The starting design is a 66-residue minibinder against an SDR family NAD(P)-dependent oxidoreductase from Streptomyces, of which the sequence here may be a single domain.

Target: MTGPNGRVVLITGASSGIGAATARVLAQRGMRVVVNYLTNTEAAQGVVADIEAAGGRAMAVQADVREVSAVEDMVGQVRAA

Starting design: MIELPEEFKKNVGVSKIPEVDEDIVIIFIDRKYGRVYLYKNKKVKLIAKYKNGKIDFDDLLKKLEN

Structure prediction before any mutation:
């Protein structure tokens, strides 16, 4: 157990590649992982599903992190969950 | 807004990051240049380069815990 709430880690571009690998590793280590993606919803949801099947906690959030308002929205969604 | 390194802004295309609470950490994956940036405690740091497609995750975890 990593503590009452665990650390929340948001990973940009986490639907594939090194971002998805990072998300899986961090969730395996007990972190609550936010899989950020821009366009490939199915791939991002796949990463979340894999993490959840392994007993981890994750959520997928669509956002263009180059926009500051999108990052604020994303943080707000994470807080609400 | 927080102060961002010039290389980060150029490479990632992010010019501003809003202040977020200390319990949230953001990892920016820059696929173009093979960089990993960590946003923690209102600071952005370059924490890894991965041209060979690998990141030292044990080191990454240690940086997240500090």
């Amino acid at each position: 157990m990593t503590g009452p709430n665990g650390r929340v880690v948001l990973i940009t571009g986490a639907s594939s590649g090194i971002g998805a690998a990072t998300a899986r590793v961090l969730a395996q280590r007990g972190m609550r992982v936010v899989v950020n993606y821009l366009t490939n919803t199915e791939a991002a949801q796949g990463v979340v599903a894999d993490i959840e099947a392994a007993g981890g906690r994750a959520m997928a959030v669509q956002a263009d992190v180059r926009e500051v308002s999108a990052v604020e929205d994303m943080v707000g969604q994470v807080r609400a969950a | 807004m927080i102060e961002l390194p010039e290389e980060f802004k150029k490479n990632v295309g992010v010019s501003k990051i809003p202040e977020v609470d200390e319990d949230i950490v953001i990892i920016f994956i820059d696929r173009k240049y093979g960089r990993v940036y960590l946003y923690k405690n209102k600071k952005v740091k370059l924490i890894a380069k991965y041209k060979n497609g690998k990141i030292d995750f044990d080191d990454l975890l240690k940086k997240l815990e500090n």

The binder's first strand pairs with the target strand running from Val8 to Thr12. On one side, a binder loop lies along the target helix bearing Val68, Val71, Val75 and Arg79. On the other, the binder's second helix meets target Ala21, Thr22, Val25, Leu26 and Arg29. All structures and outcomes here come from computation rather than experiment.

## Mutant 1

What does V20I/K40Q do to the starting design?

It makes little difference in silico and is not kept. Binder loop residue 20 touches target Val75 as either valine or isoleucine. On the binder's second strand, Gln40 removes a positive charge near target Arg7, but easing that potential repulsion brings no net gain in this pair.

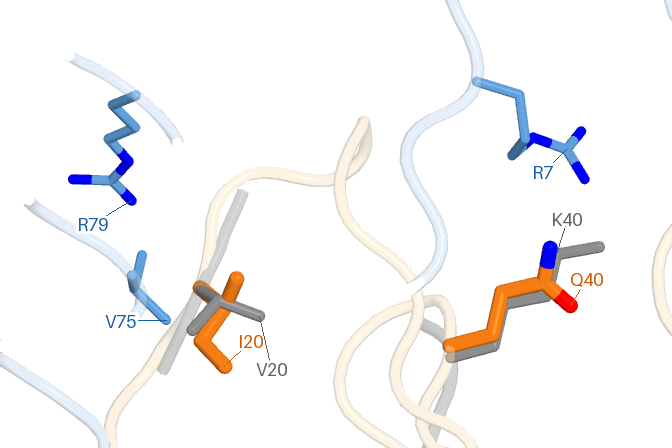
V20I/K40Q is shown with target Arg7, Val75 and Arg79, with old side chains gray, new ones orange and target residues blue. In every panel, a dashed line is a polar contact in that particular model; only those that persist from model to model count as bonds in the text.

## Mutant 2

How does G13D fare?

It is predicted to bind worse. Binder Gly13 only grazes target Arg66, and aspartate only grazes Val68. Elsewhere, binder Val14 loses target Val65, Pro18 loses target Val71, and Arg31 loses its hydrogen bond to target Gly13. The loop may need glycine's flexibility to seat its neighbors.

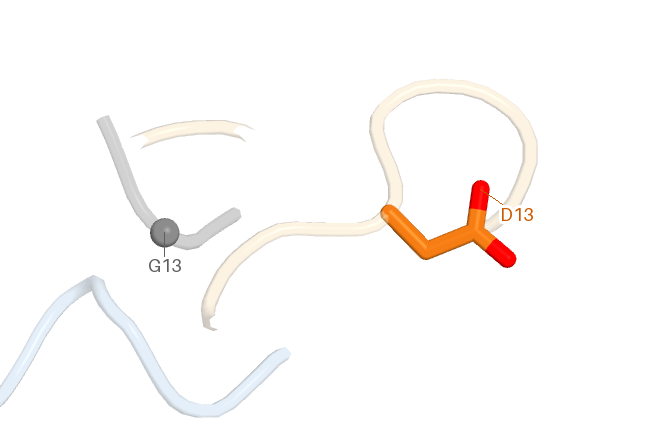
G13D is shown with the old binder laid onto the new pose.

## Mutant 3

What follows from D21Q/I27E?

This mutant is far less likely to bind, by the model. Binder Asp21 normally forms a salt bridge with target Arg79, while Ile27, in the paired strand, rests against target Val9 and Ile11. The mutant cannot be placed reliably, so its contacts are unknown. Burying a charge among hydrophobic residues is a plausible cause, though neither change is tested alone.

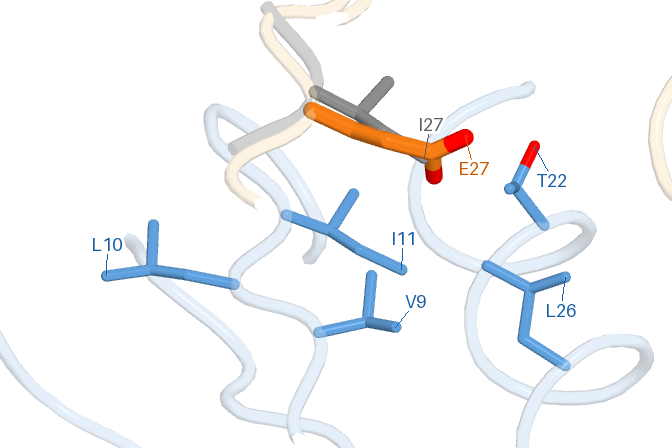
I27E is shown with target Val9, Leu10, Ile11, Thr22 and Leu26.

## Mutant 4

How does V12E/I26E/I55L compare with the working design, still the starting sequence?

It underperforms in silico. Binder strand residue 26 gives up most of its contact with target Leu10, and loop residue 55 loosens from target Ile18. Binder residue 12, in the first helix, stays marginal. Lost hydrophobic packing probably matters, but the cost cannot be assigned to one change.

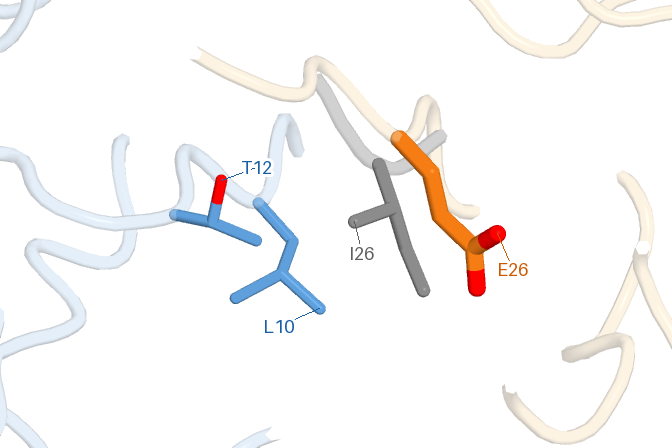
I26E is shown beside target Leu10 and Thr12.

## Mutant 5

What happens with L61E?

Predicted binding stays about the same, and the change is not kept. In the binder's second helix, Leu61 contacts target Leu26 and Arg29. Glutamate leaves Leu26 but reaches target Met31 and forms a salt bridge with Arg29, which may offset the lost hydrophobic contact.

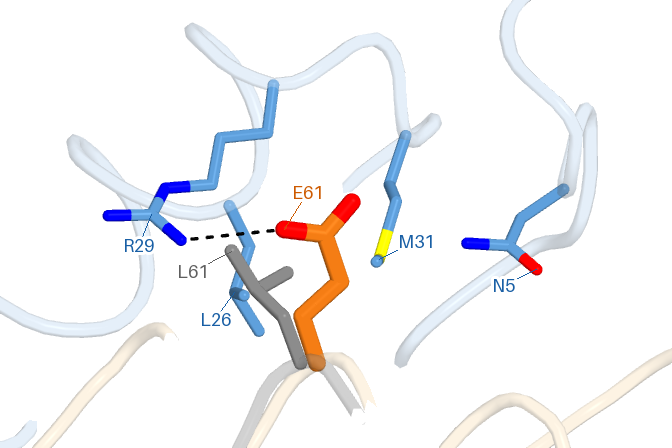
L61E is shown with target Asn5, Leu26, Arg29 and Met31.

## Mutant 6

What is the effect of V20I/L64I?

The mutant is predicted to bind better and becomes the working design. Both positions keep their target partners: Val75 for loop residue 20, and Leu26 and Met31 for helix residue 64. Binder Ile24 gains target Val8, while Phe28 loses target Val65. Isoleucine may fit these hydrophobic patches more closely, but the contacts do not reveal which change helps.

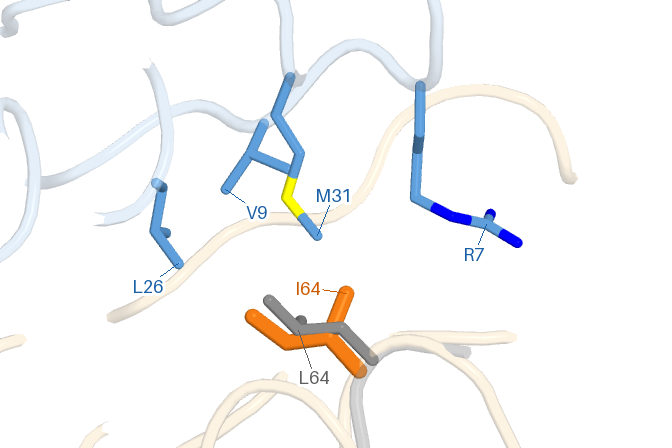
L64I is shown with target Arg7, Val9, Leu26 and Met31.

## Mutant 7

How does D23M/F28M/R31P perform?

It underperforms by a wide margin in silico. Binder residue 23 trades a salt bridge with target Arg79 for contact with Val8 and Leu10, and binder Met28 reaches target Ile18 and Gly19. Proline cannot supply the hydrogen bonds that binder Arg31 donates to target Gly13 and Ser16. The pose shifts, and binder Asp21 also loses its salt bridge. The new packing apparently fails to replace these polar anchors.

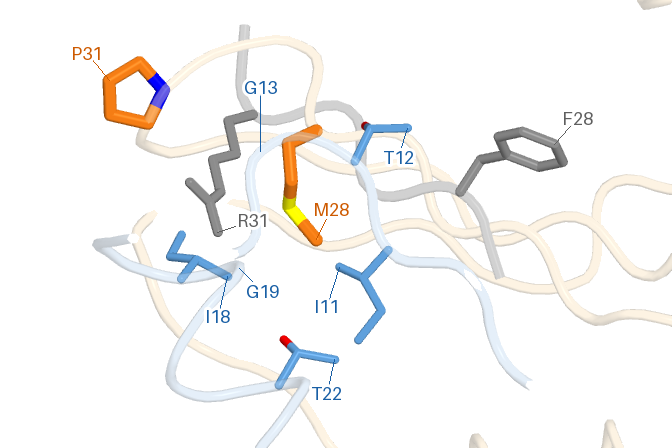
F28M/R31P is shown near target Thr12, Gly13, Ile18 and Gly19, with the old binder laid onto the new pose.

## Mutant 8

What comes of G13A/K16L/L60I?

By the model, binding becomes less likely. In the binder loop, Ala13 gains a backbone hydrogen bond with target Val65 and touches Val68, which binder Leu16 contacts just as lysine does. However, binder helix residue 60 loses its faint contact with target Thr22, Val14 loses target Val65, and Ile27 loses target Ile11. These losses may outweigh the local gain.

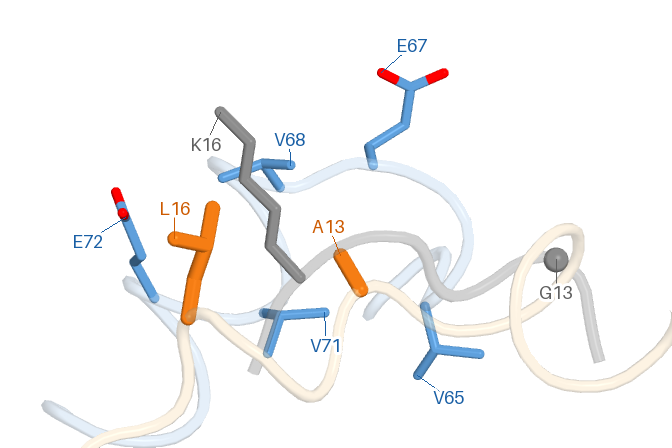
G13A/K16L is shown near target Val65, Val68 and Val71, with the old binder laid onto the new pose.

## Mutant 9

What does G53N do?

It performs about as well as the working design in silico and is set aside. Asparagine in this binder loop makes fuller contact with target Ile18 than glycine does, but a polar amide probably gains little against a hydrocarbon side chain.

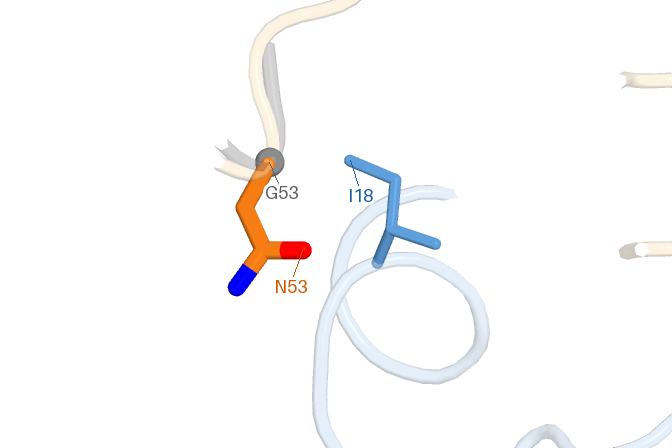
G53N is shown beside target Ile18.

## Mutant 10

How does P18N/F28Y/Y50F fare?

It is predicted to bind far worse. Binder Pro18 sits against target Val68, Val71 and Glu72, whereas asparagine finds no lasting partner. Binder Tyr28 retains target Thr12, and Phe50, on the third strand, loosens from target Ile18. Binder Val14, Ile26 and Arg31 also lose contacts. Removing proline's rigid, nonpolar ring may unseat the loop, although that change is not isolated.

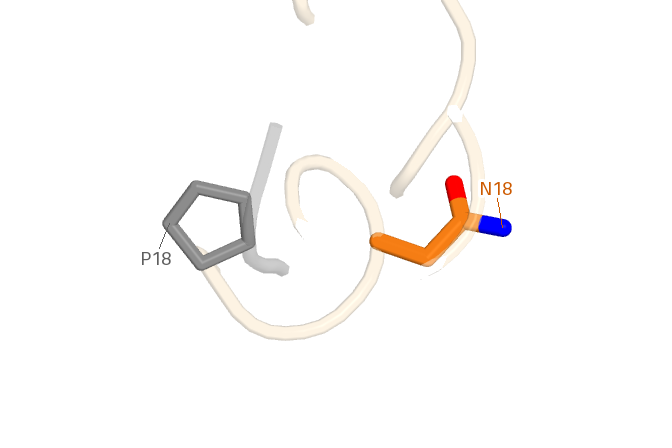
P18N is shown with the old binder laid onto the new pose.

## Mutant 11

What is the result of I24M?

The mutant is about equally likely to bind, by the model, so Ile24 stays. At the start of the binder's paired strand, methionine keeps target Val8 and exchanges Arg79 for Val75 and Val78. The site seems to accept either hydrophobic shape.

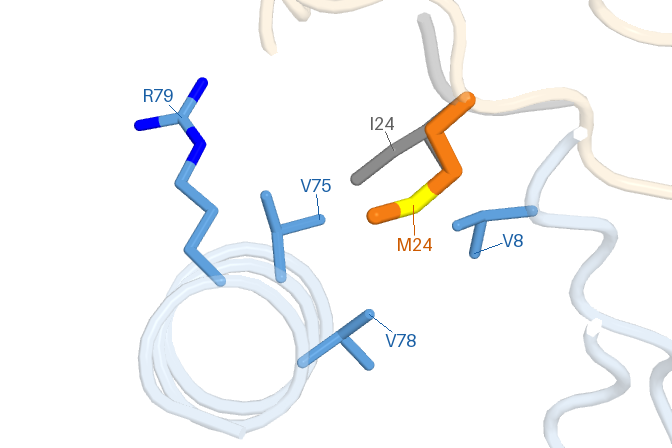
I24M is shown with target Val8, Val75, Val78 and Arg79.

## Mutant 12

How does E22L/I26V compare?

Predicted binding is worse. Binder loop residue 22 goes from skimming target Arg7 to lying against Val75 and Arg79. The binder's shorter Val26, however, scarcely reaches target Leu10, and Arg31 loses its hydrogen bonds to the target backbone. Together with mutant 4, this suggests that position 26 needs enough hydrophobic bulk to cover Leu10.

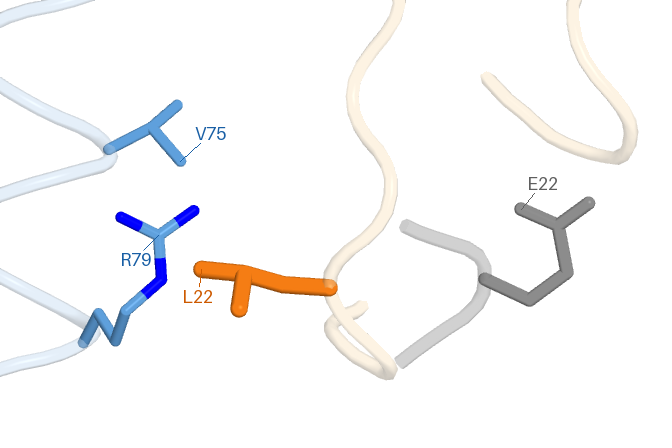
E22L is shown near target Val75 and Arg79, with the old binder laid onto the new pose.

## Mutant 13

What does F28Y do alone?

It leaves predicted binding essentially unchanged and is not kept. The binder's ring still meets target Thr12 and now touches Val65, while binder Phe57 loses target Ala21. This tolerance suggests that the large drop in mutant 10 involves P18N, Y50F or the combination of changes.

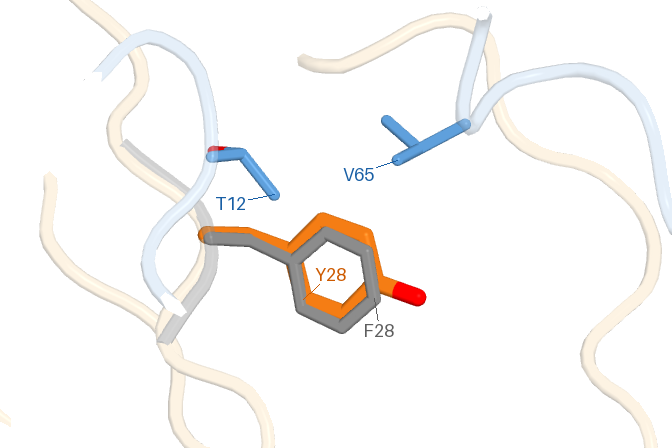
F28Y is shown with target Thr12 and Val65.

## Mutant 14

What happens with L61I?

It outperforms the working design in silico and replaces it. Isoleucine meets the same target residues as leucine: Leu26, Arg29 and Met31. Binder Phe28 regains target Val65 and Glu65 reaches target Met31, while binder Asp21 loses its salt bridge and Phe57 loses target Ala21. Branching nearer the backbone may adjust how the helix sits, though these mixed shifts give no clear explanation.

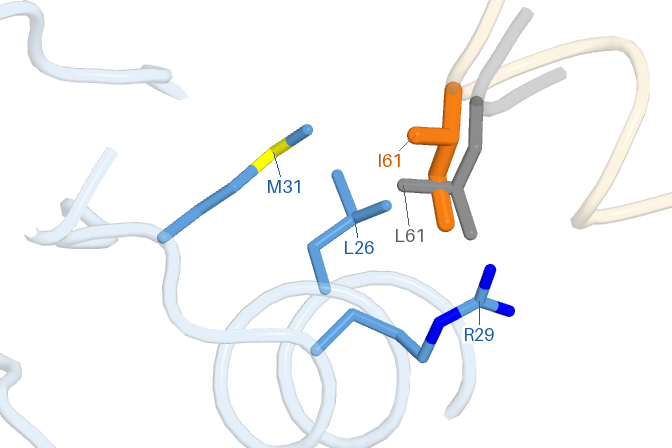
L61I is shown with target Leu26, Arg29 and Met31.

## Mutant 15

How does I24M/N52D perform?

It is less likely to bind, by the model. Binder Met24 again contacts target Val8, Val75 and Val78 and leaves Arg79, whose salt bridge passes from binder Asp23 to Asp21. Binder Pro18 and Phe28 lose some packing. Since I24M is neutral in the earlier background, N52D or the new combination may be responsible, yet binder residue 52 has no stable target contact in either form to explain it.

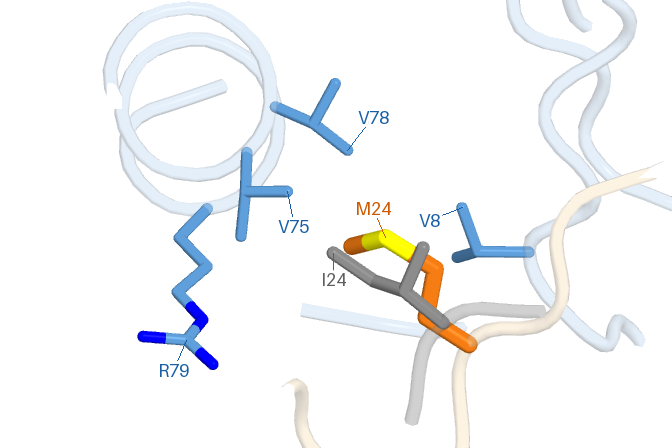
I24M is shown among target Val8, Val75, Val78 and Arg79.

## Mutant 16

What follows from I17L/V25M/I61V?

The mutant is predicted to bind better, and all three changes are kept. Binder loop residue 17 moves from brushing target Val68 to resting on Val71. Binder Met25 preserves the strand pairing and its contacts with target Arg7 and Val9 while extending to Met31. The smaller Val61 keeps only target Arg29, but binder Ile29 gains target Ile18 and Gly19, and Phe57 regains target Ala21. Broader hydrophobic coverage may explain the gain, with no single change isolated.

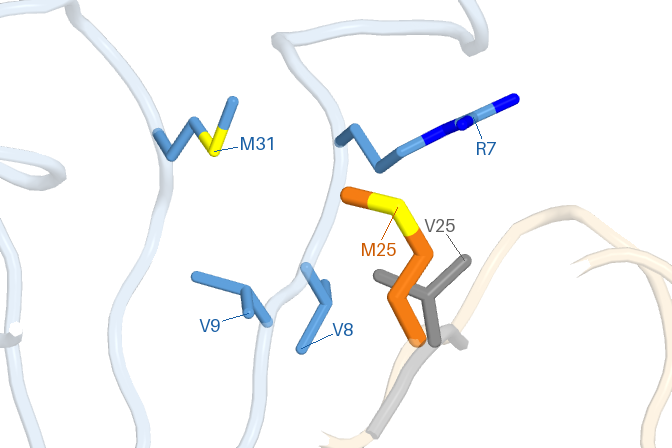
V25M is shown with target Arg7, Val8, Val9 and Met31.

## The resulting design

The best design carries I17L/V20I/V25M/L61V/L64I. It is predicted to bind far better than the start, with a confidently modelled interface.

Final design: MIELPEEFKKNVGVSKLPEIDEDIMIIFIDRKYGRVYLYKNKKVKLIAKYKNGKIDFDDLVKKIEN

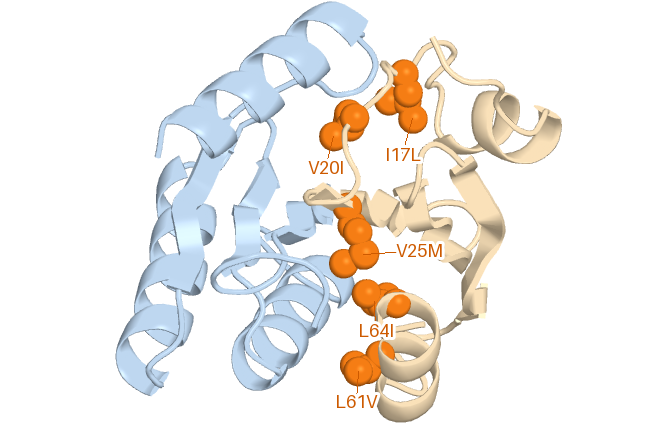
The final complex is shown with the target pale blue, the binder pale orange and side chains that differ from the start as orange spheres.

The predictions favor a binder strand that pairs with target Val8 to Thr12 and covers it with hydrophobic side chains: Met25 toward target Val9 and Met31, Ile26 on target Leu10, and Ile27 against target Val9 and Ile11. Binder position 28 accepts phenylalanine or tyrosine.

On one flank, they favor nonpolar binder residues at 14, 17, 18 and 20 along the target's valines, with Gly13 and Pro18 retained. On the other, binder Tyr50 and Ile55 cover target Ile18, Phe57 lies on the same target helix, and branched hydrophobic residues at 61 and 64 meet the patch formed by target Leu26, Arg29 and Met31. The favored polar anchors are binder Arg31, bonding to the backbone of target Gly13 and Ser16, and an aspartate near target Arg79.

The predictions disfavor aspartate at binder position 13. They also weigh against charge at 26 or 27, a smaller residue at 26, and removal of Pro18 or Arg31, although those warnings rest on mutants with several changes at once.